# Designing an antibody against a VapC toxin

The target is a VapC family toxin from an Actinomycetes type II toxin-antitoxin system. The binding site spans helices and neighbouring loops, running out to the C-terminal tail.

Target sequence: MSLYLDTSALAKLVVAEDESEALREWLAARPDSPRITNVVGVVELHRFAARVSQAAVGAAVQVSNRIDKLELTPASLARAAMLPPPAAPTLDAMHIASASELTDLEALVTYDVRMISAATGYGLPVASPGQR

Starting antibody Fv: VH: EVQLVQSGAEVKKPGESLKISCKGSGYDFGDGSLGWVRQMPGKGLEWMGIIIPFFSTTRYSPSFQGQVTISADKSITTAYLQWSSLKASDTAMYYCARPVRSGDIVRLHWGQGTLVTVSS VL: DIVMTQTPLSSPVTLGQPASISCRSSQSLVINERHIQLYWLQQRPGQPPRLLIYEASNRASGVPDRFSGSGAGTDFTLKISRVEAEDVGVYYCMQTLARPHTFGGGTKVEIK

Numbering is sequential along each chain, and each variant is built on the incumbent, the best design so far. All structures and outcomes here are computed predictions, not assay results.

1. Problem: What does heavy-chain S to Q at position 33 do? Solution: Predicted binding is stronger, making this the incumbent. In CDR-H1, serine only grazes target G121, Y122 and G123, while the longer glutamine hydrogen-bonds to the target's T120 backbone. Heavy-chain F55 also gains contact with target I96.

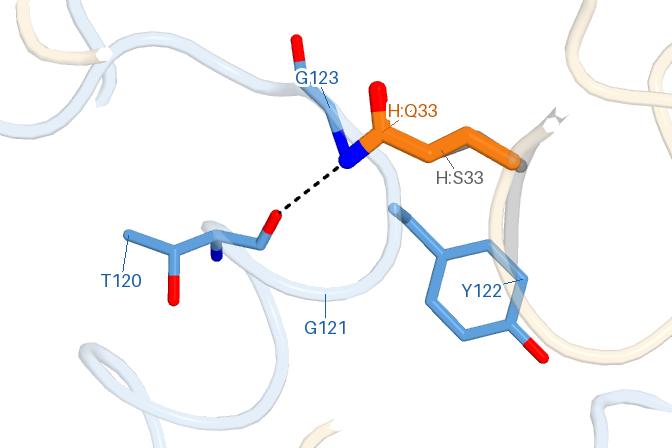
Heavy-chain S to Q at position 33, with the old side chain gray, the new orange, and target T120 to G123 blue. Dashes in these pictures mark polar contacts in a single prediction; some don't hold up in repeat predictions, and the text doesn't count them.

2. Problem: What about heavy-chain R to T at position 101? Solution: Predicted binding is about the same, so the incumbent stays. Target S117 loses both the arginine's packing and its hydrogen bond with light-chain H35, suggesting neither is essential.

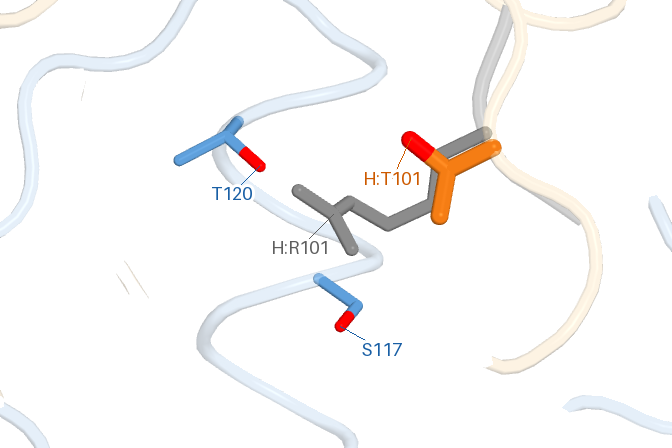
Heavy-chain R to T at position 101, near target S117 and T120.

3. Problem: What follows from heavy-chain D to A at position 31, G to D at 32 and R to Y at 59, plus light-chain I to V at 31? Solution: Predicted binding is far weaker. No reliable pose emerges to show what becomes of the old contacts with target P84, I116 and V126.

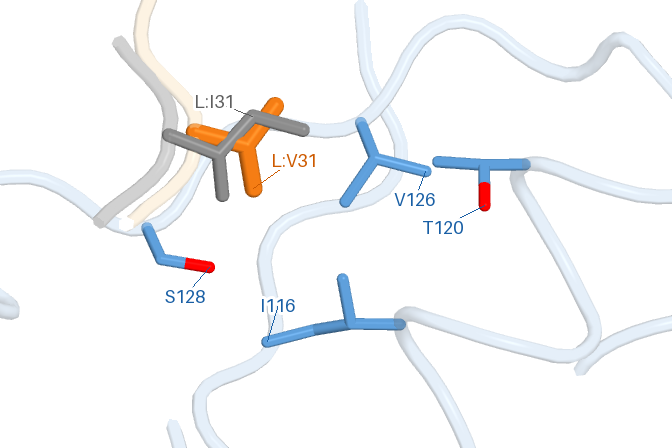
Light-chain I to V at position 31, near target I116 and V126.

4. Problem: How about heavy-chain G to V at position 30, R to V at 59 and R to S at 101, with light-chain N to E at 32? Solution: The set is expected to hurt greatly. Glutamate lacks the amide with which light-chain N32 hydrogen-bonds to target Q131, but the uncertain structure leaves the cause open.

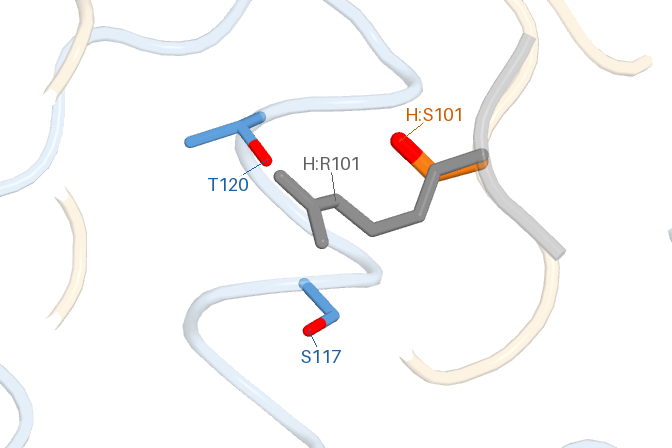
Heavy-chain R to S at position 101, overlaid on the earlier pose near target S117 and T120.

5. Problem: What happens with heavy-chain D to Q at position 31 and G to A at 32, plus light-chain I to G at 31 and L to I at 97? Solution: This is expected to be a much weaker binder. It cannot be placed confidently, though removing light-chain I31's hydrophobic packing against target I116 and V126 may contribute.

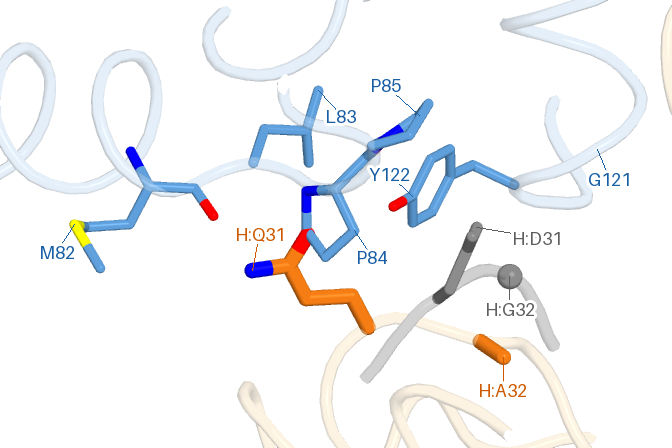
Heavy-chain D to Q at position 31 and G to A at 32, overlaid on the earlier pose near target P84 and Y122.

6. Problem: What does light-chain E to W at position 33 do? Solution: It is predicted to impair binding. Tryptophan still lies against target R132, and their backbones hydrogen-bond, but the salt bridge disappears. That loss probably outweighs light-chain H35's new contact with target V113.

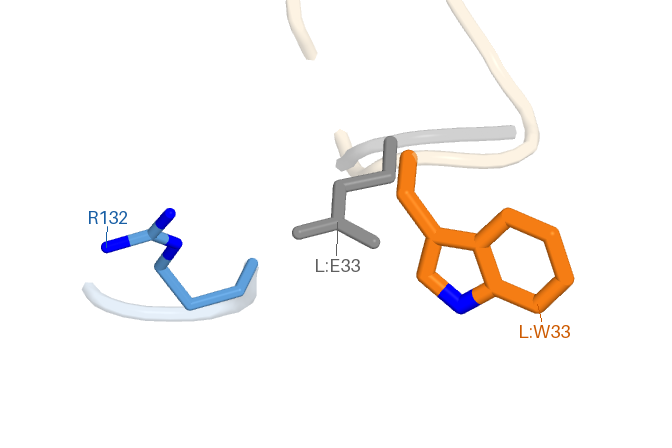
Light-chain E to W at position 33, beside target R132.

7. Problem: What about heavy-chain D to V at position 31, I to F at 52 and R to H at 101, with light-chain L to I at 97? Solution: The modelled interface deteriorates. Heavy-chain V31 and F52 keep their predecessors' partners, while H101 shifts from target S117 to G121. The cost may be indirect, as both contacts gained in variant 1 disappear.

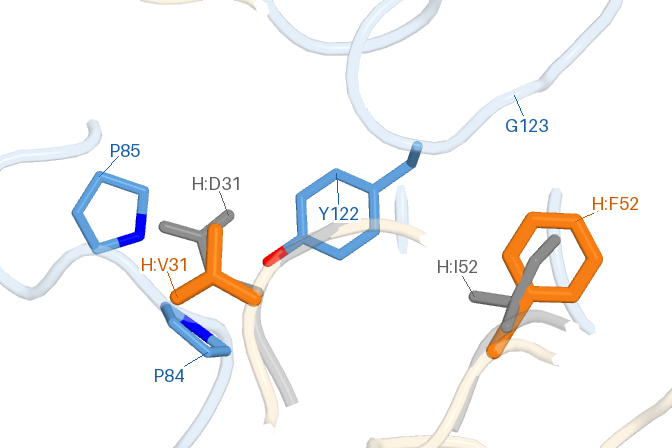
Heavy-chain D to V at position 31 and I to F at 52, near target P84 and Y122.

8. Problem: How do heavy-chain D to Y at position 28, D to F at 31, I to W at 50 and F to M at 55 fare? Solution: Predicted binding is far weaker, with no dependable pose. Added bulk may crowd the site, and replacing heavy-chain F55 removes a ring nestled against target R79, L83, I96, A97, S100 and Y122.

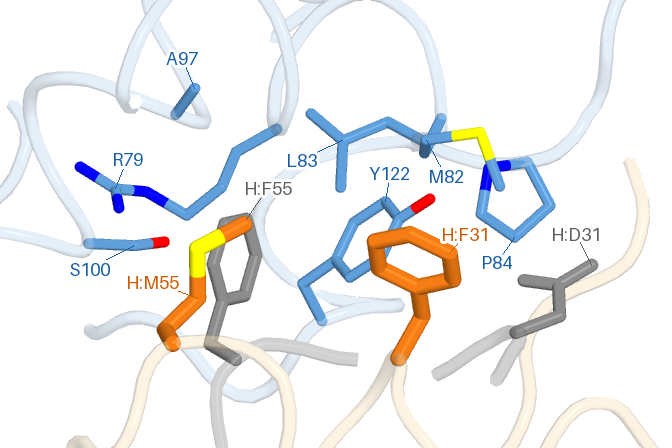
Heavy-chain F to M at position 55 and D to F at 31, near target L83, P84 and A97.

9. Problem: What comes of heavy-chain G to L at position 30 and D to E at 31? Solution: The modelled interface improves, and both carry forward. Leucine, like glycine, only skims the target. Glutamate keeps the charge but reaches further, touching target P85 as well as P84, and heavy-chain Q33 adds a hydrogen bond to target G121's backbone. Either change could be responsible.

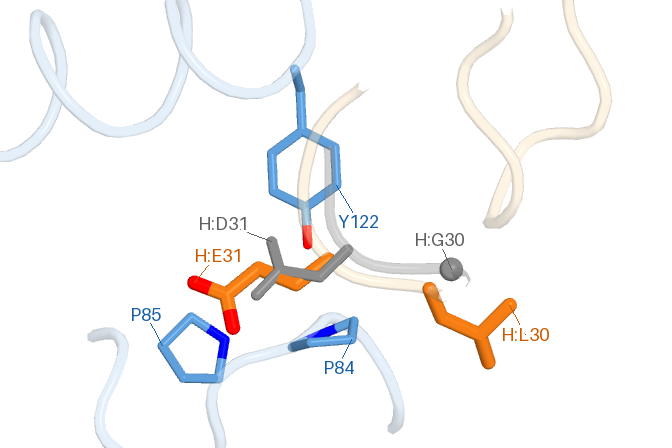
Heavy-chain G to L at position 30 and D to E at 31, near target P84, P85 and Y122.

10. Problem: What about heavy-chain F to L at position 54, F to M at 55 and R to L at 101, plus light-chain R to S at 99? Solution: Together they are predicted to impair binding severely. Without their rings, heavy-chain positions 54 and 55 lose target P84, I96 and Y122. Hydrogen bonds to the target backbone at T120, G121 and G123 also vanish, and new packing nearby apparently cannot compensate.

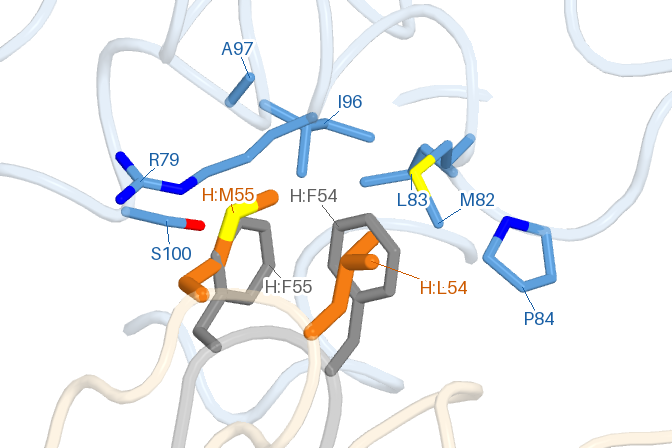
Heavy-chain F to L at position 54 and F to M at 55, near target R79, L83 and I96.

11. Problem: What does heavy-chain R to M at position 101 do? Solution: Predicted binding is essentially unchanged, and the incumbent remains. Methionine merely brushes target S117, again suggesting that the arginine's packing there adds little.

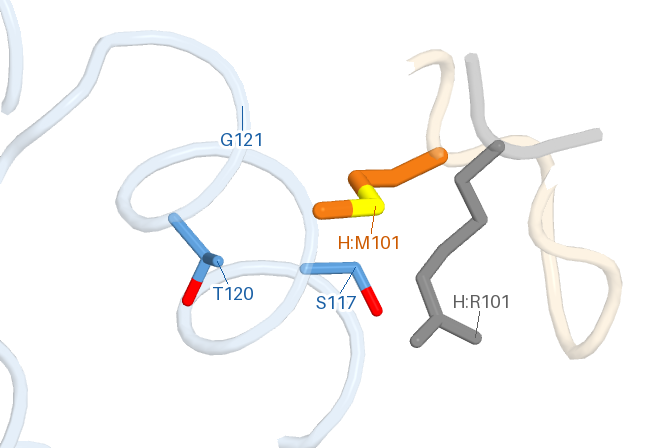
Heavy-chain R to M at position 101, near target S117, T120 and G121.

12. Problem: How about heavy-chain G to F at position 32, Q to T at 33 and R to E at 101, with light-chain I to T at 31? Solution: A far weaker binder is expected. The pose is unresolved, but crowding near target G121 and Y122, or a polar residue facing target I116 and V126, could contribute.

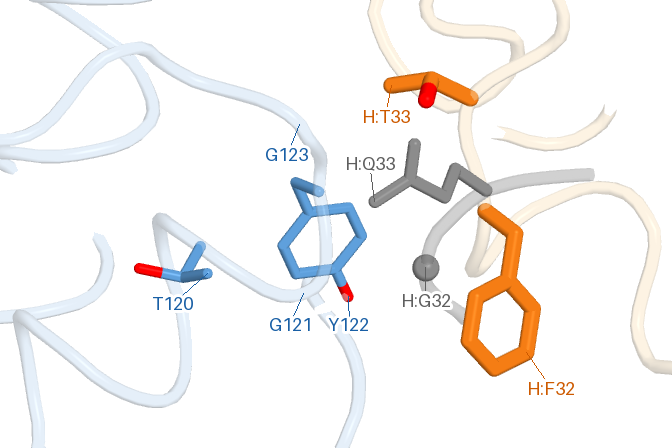
Heavy-chain G to F at position 32 and Q to T at 33, near target T120 to G123.

13. Problem: What follows from heavy-chain Q to S at position 33, F to H at 54 and P to F at 99, plus light-chain R to Y at 99? Solution: Predicted binding is stronger, giving a new incumbent. Heavy-chain H54, a polar ring, hydrogen-bonds to target R79's backbone while still touching M82 and L83. The restored heavy-chain S33 bonds to target Y122's backbone, and heavy-chain F99 covers target G121 and G123, where proline had no lasting contact. Light-chain Y99 trades a bond to target G123 for packing against P125. No change is isolated, though glycines plausibly let rings approach closely.

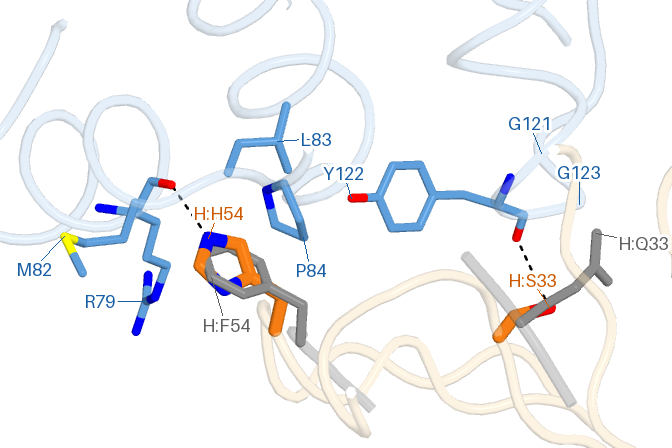
Heavy-chain F to H at position 54 and Q to S at 33, near target R79, M82 and Y122.

14. Problem: What about heavy-chain D to N at position 28, with light-chain V to S at 30, L to V at 97 and H to W at 101? Solution: The set is expected to help, and all four carry forward. The first three make little or no contact. Tryptophan rests on target G123, replacing histidine's hydrogen bond. Its broad ring may suit that surface, but heavy-chain S33 and light-chain Q37 lose contacts, so the explanation is incomplete.

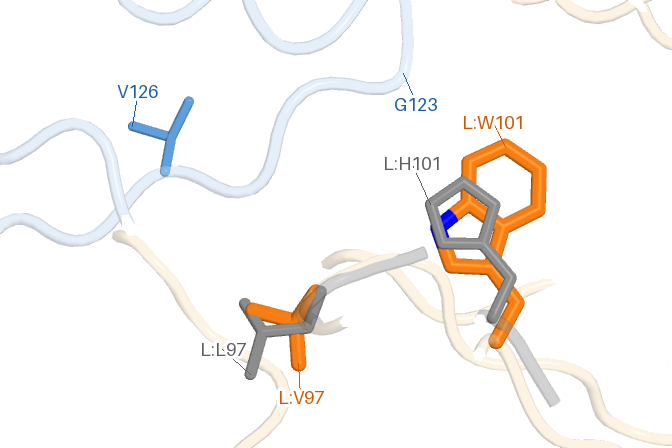
Light-chain L to V at position 97 and H to W at 101, near target G123 and V126.

15. Problem: How do heavy-chain I to Y at position 52, H to V at 54 and F to D at 55 fare with light-chain E to W at 33? Solution: Predicted binding is much weaker, and no convincing pose forms. Likely liabilities are a charge in heavy-chain F55's largely hydrophobic niche and losing the salt bridge to target R132.

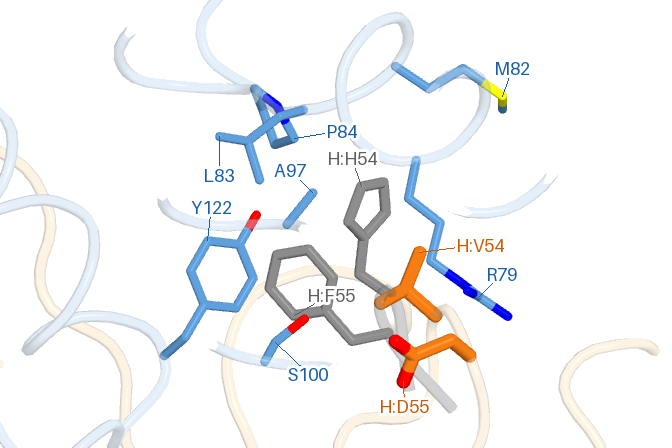
Heavy-chain H to V at position 54 and F to D at 55, overlaid on the earlier pose near target R79, L83 and A97.

16. Problem: What happens with light-chain N to Q at position 32 and H to Q at 35? Solution: The modelled interface deteriorates sharply. The first residue's hydrogen bond moves from target Q131 to Y111's backbone, the second's from target S117 to T120. Contacts remain plentiful and do not readily explain the drop.

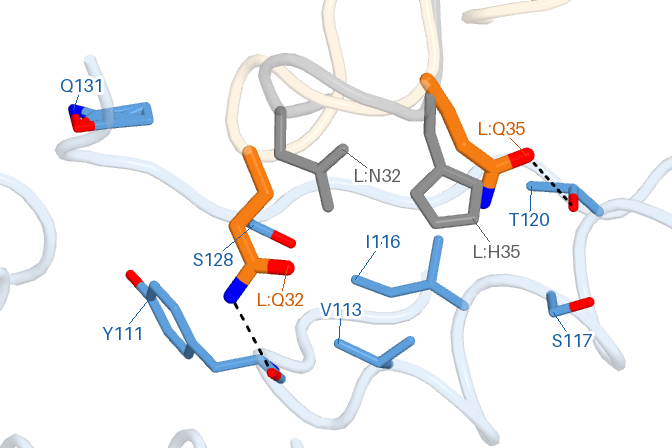
Light-chain N to Q at position 32 and H to Q at 35, near target Y111, I116, T120 and Q131.

17. Problem: What about heavy-chain F to Y at position 99, V to D at 100, S to D at 102 and R to T at 107? Solution: Predicted binding holds about level, so the incumbent stays. Tyrosine preserves the ring's packing against target G121 and G123, and the other CDR-H3 positions hardly engage the target.

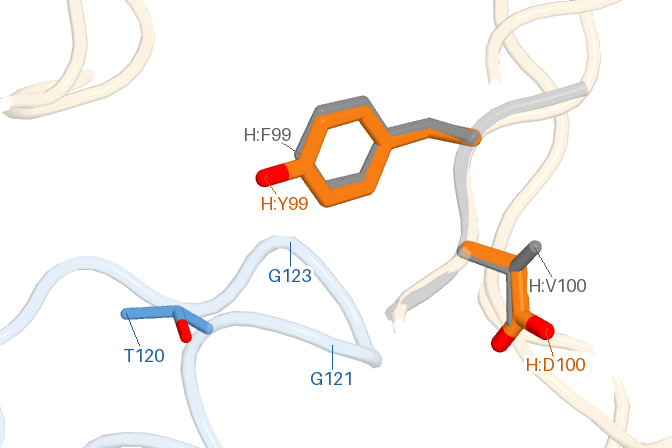
Heavy-chain F to Y at position 99 and V to D at 100, near target G121 and G123.

The best design overall is variant 14, with a confident modelled interface and far stronger predicted binding than the start.

Final sequence: VH: EVQLVQSGAEVKKPGESLKISCKGSGYNFLEGSLGWVRQMPGKGLEWMGIIIPHFSTTRYSPSFQGQVTISADKSITTAYLQWSSLKASDTAMYYCARFVRSGDIVRLHWGQGTLVTVSS VL: DIVMTQTPLSSPVTLGQPASISCRSSQSLSINERHIQLYWLQQRPGQPPRLLIYEASNRASGVPDRFSGSGAGTDFTLKISRVEAEDVGVYYCMQTVAYPWTFGGGTKVEIK

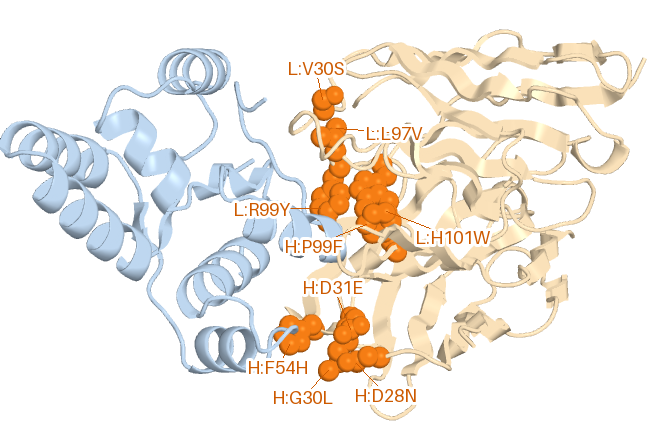
The final complex, with the target pale blue, the binder pale orange and side chains that differ from the start as orange spheres.

## What this target wants

The predictions favor heavy-chain F55 against target L83, I96 and A97, beside a ring at heavy-chain 54, with histidine offering an extra hydrogen bond. Around target G121 to P125, they favor aromatics at heavy-chain 99 and light-chain 99 and 101. Heavy-chain L30 and E31 are favored as a pair near target P84. Most of this evidence comes from combined changes.

Toward the target's tail, the predictions favor keeping CDR-L1's contacts: hydrophobic light-chain I31, hydrogen-bonding N32 and H35, and acidic E33 opposite target R132. Heavy-chain 101 is more forgiving, accepting threonine or methionine.

They argue against losing that salt bridge or putting glutamine at both light-chain 32 and 35. Every variant replacing heavy-chain G32, R59 or F55, or light-chain I31, is also predicted to bind far more weakly, although none of those changes is tested alone.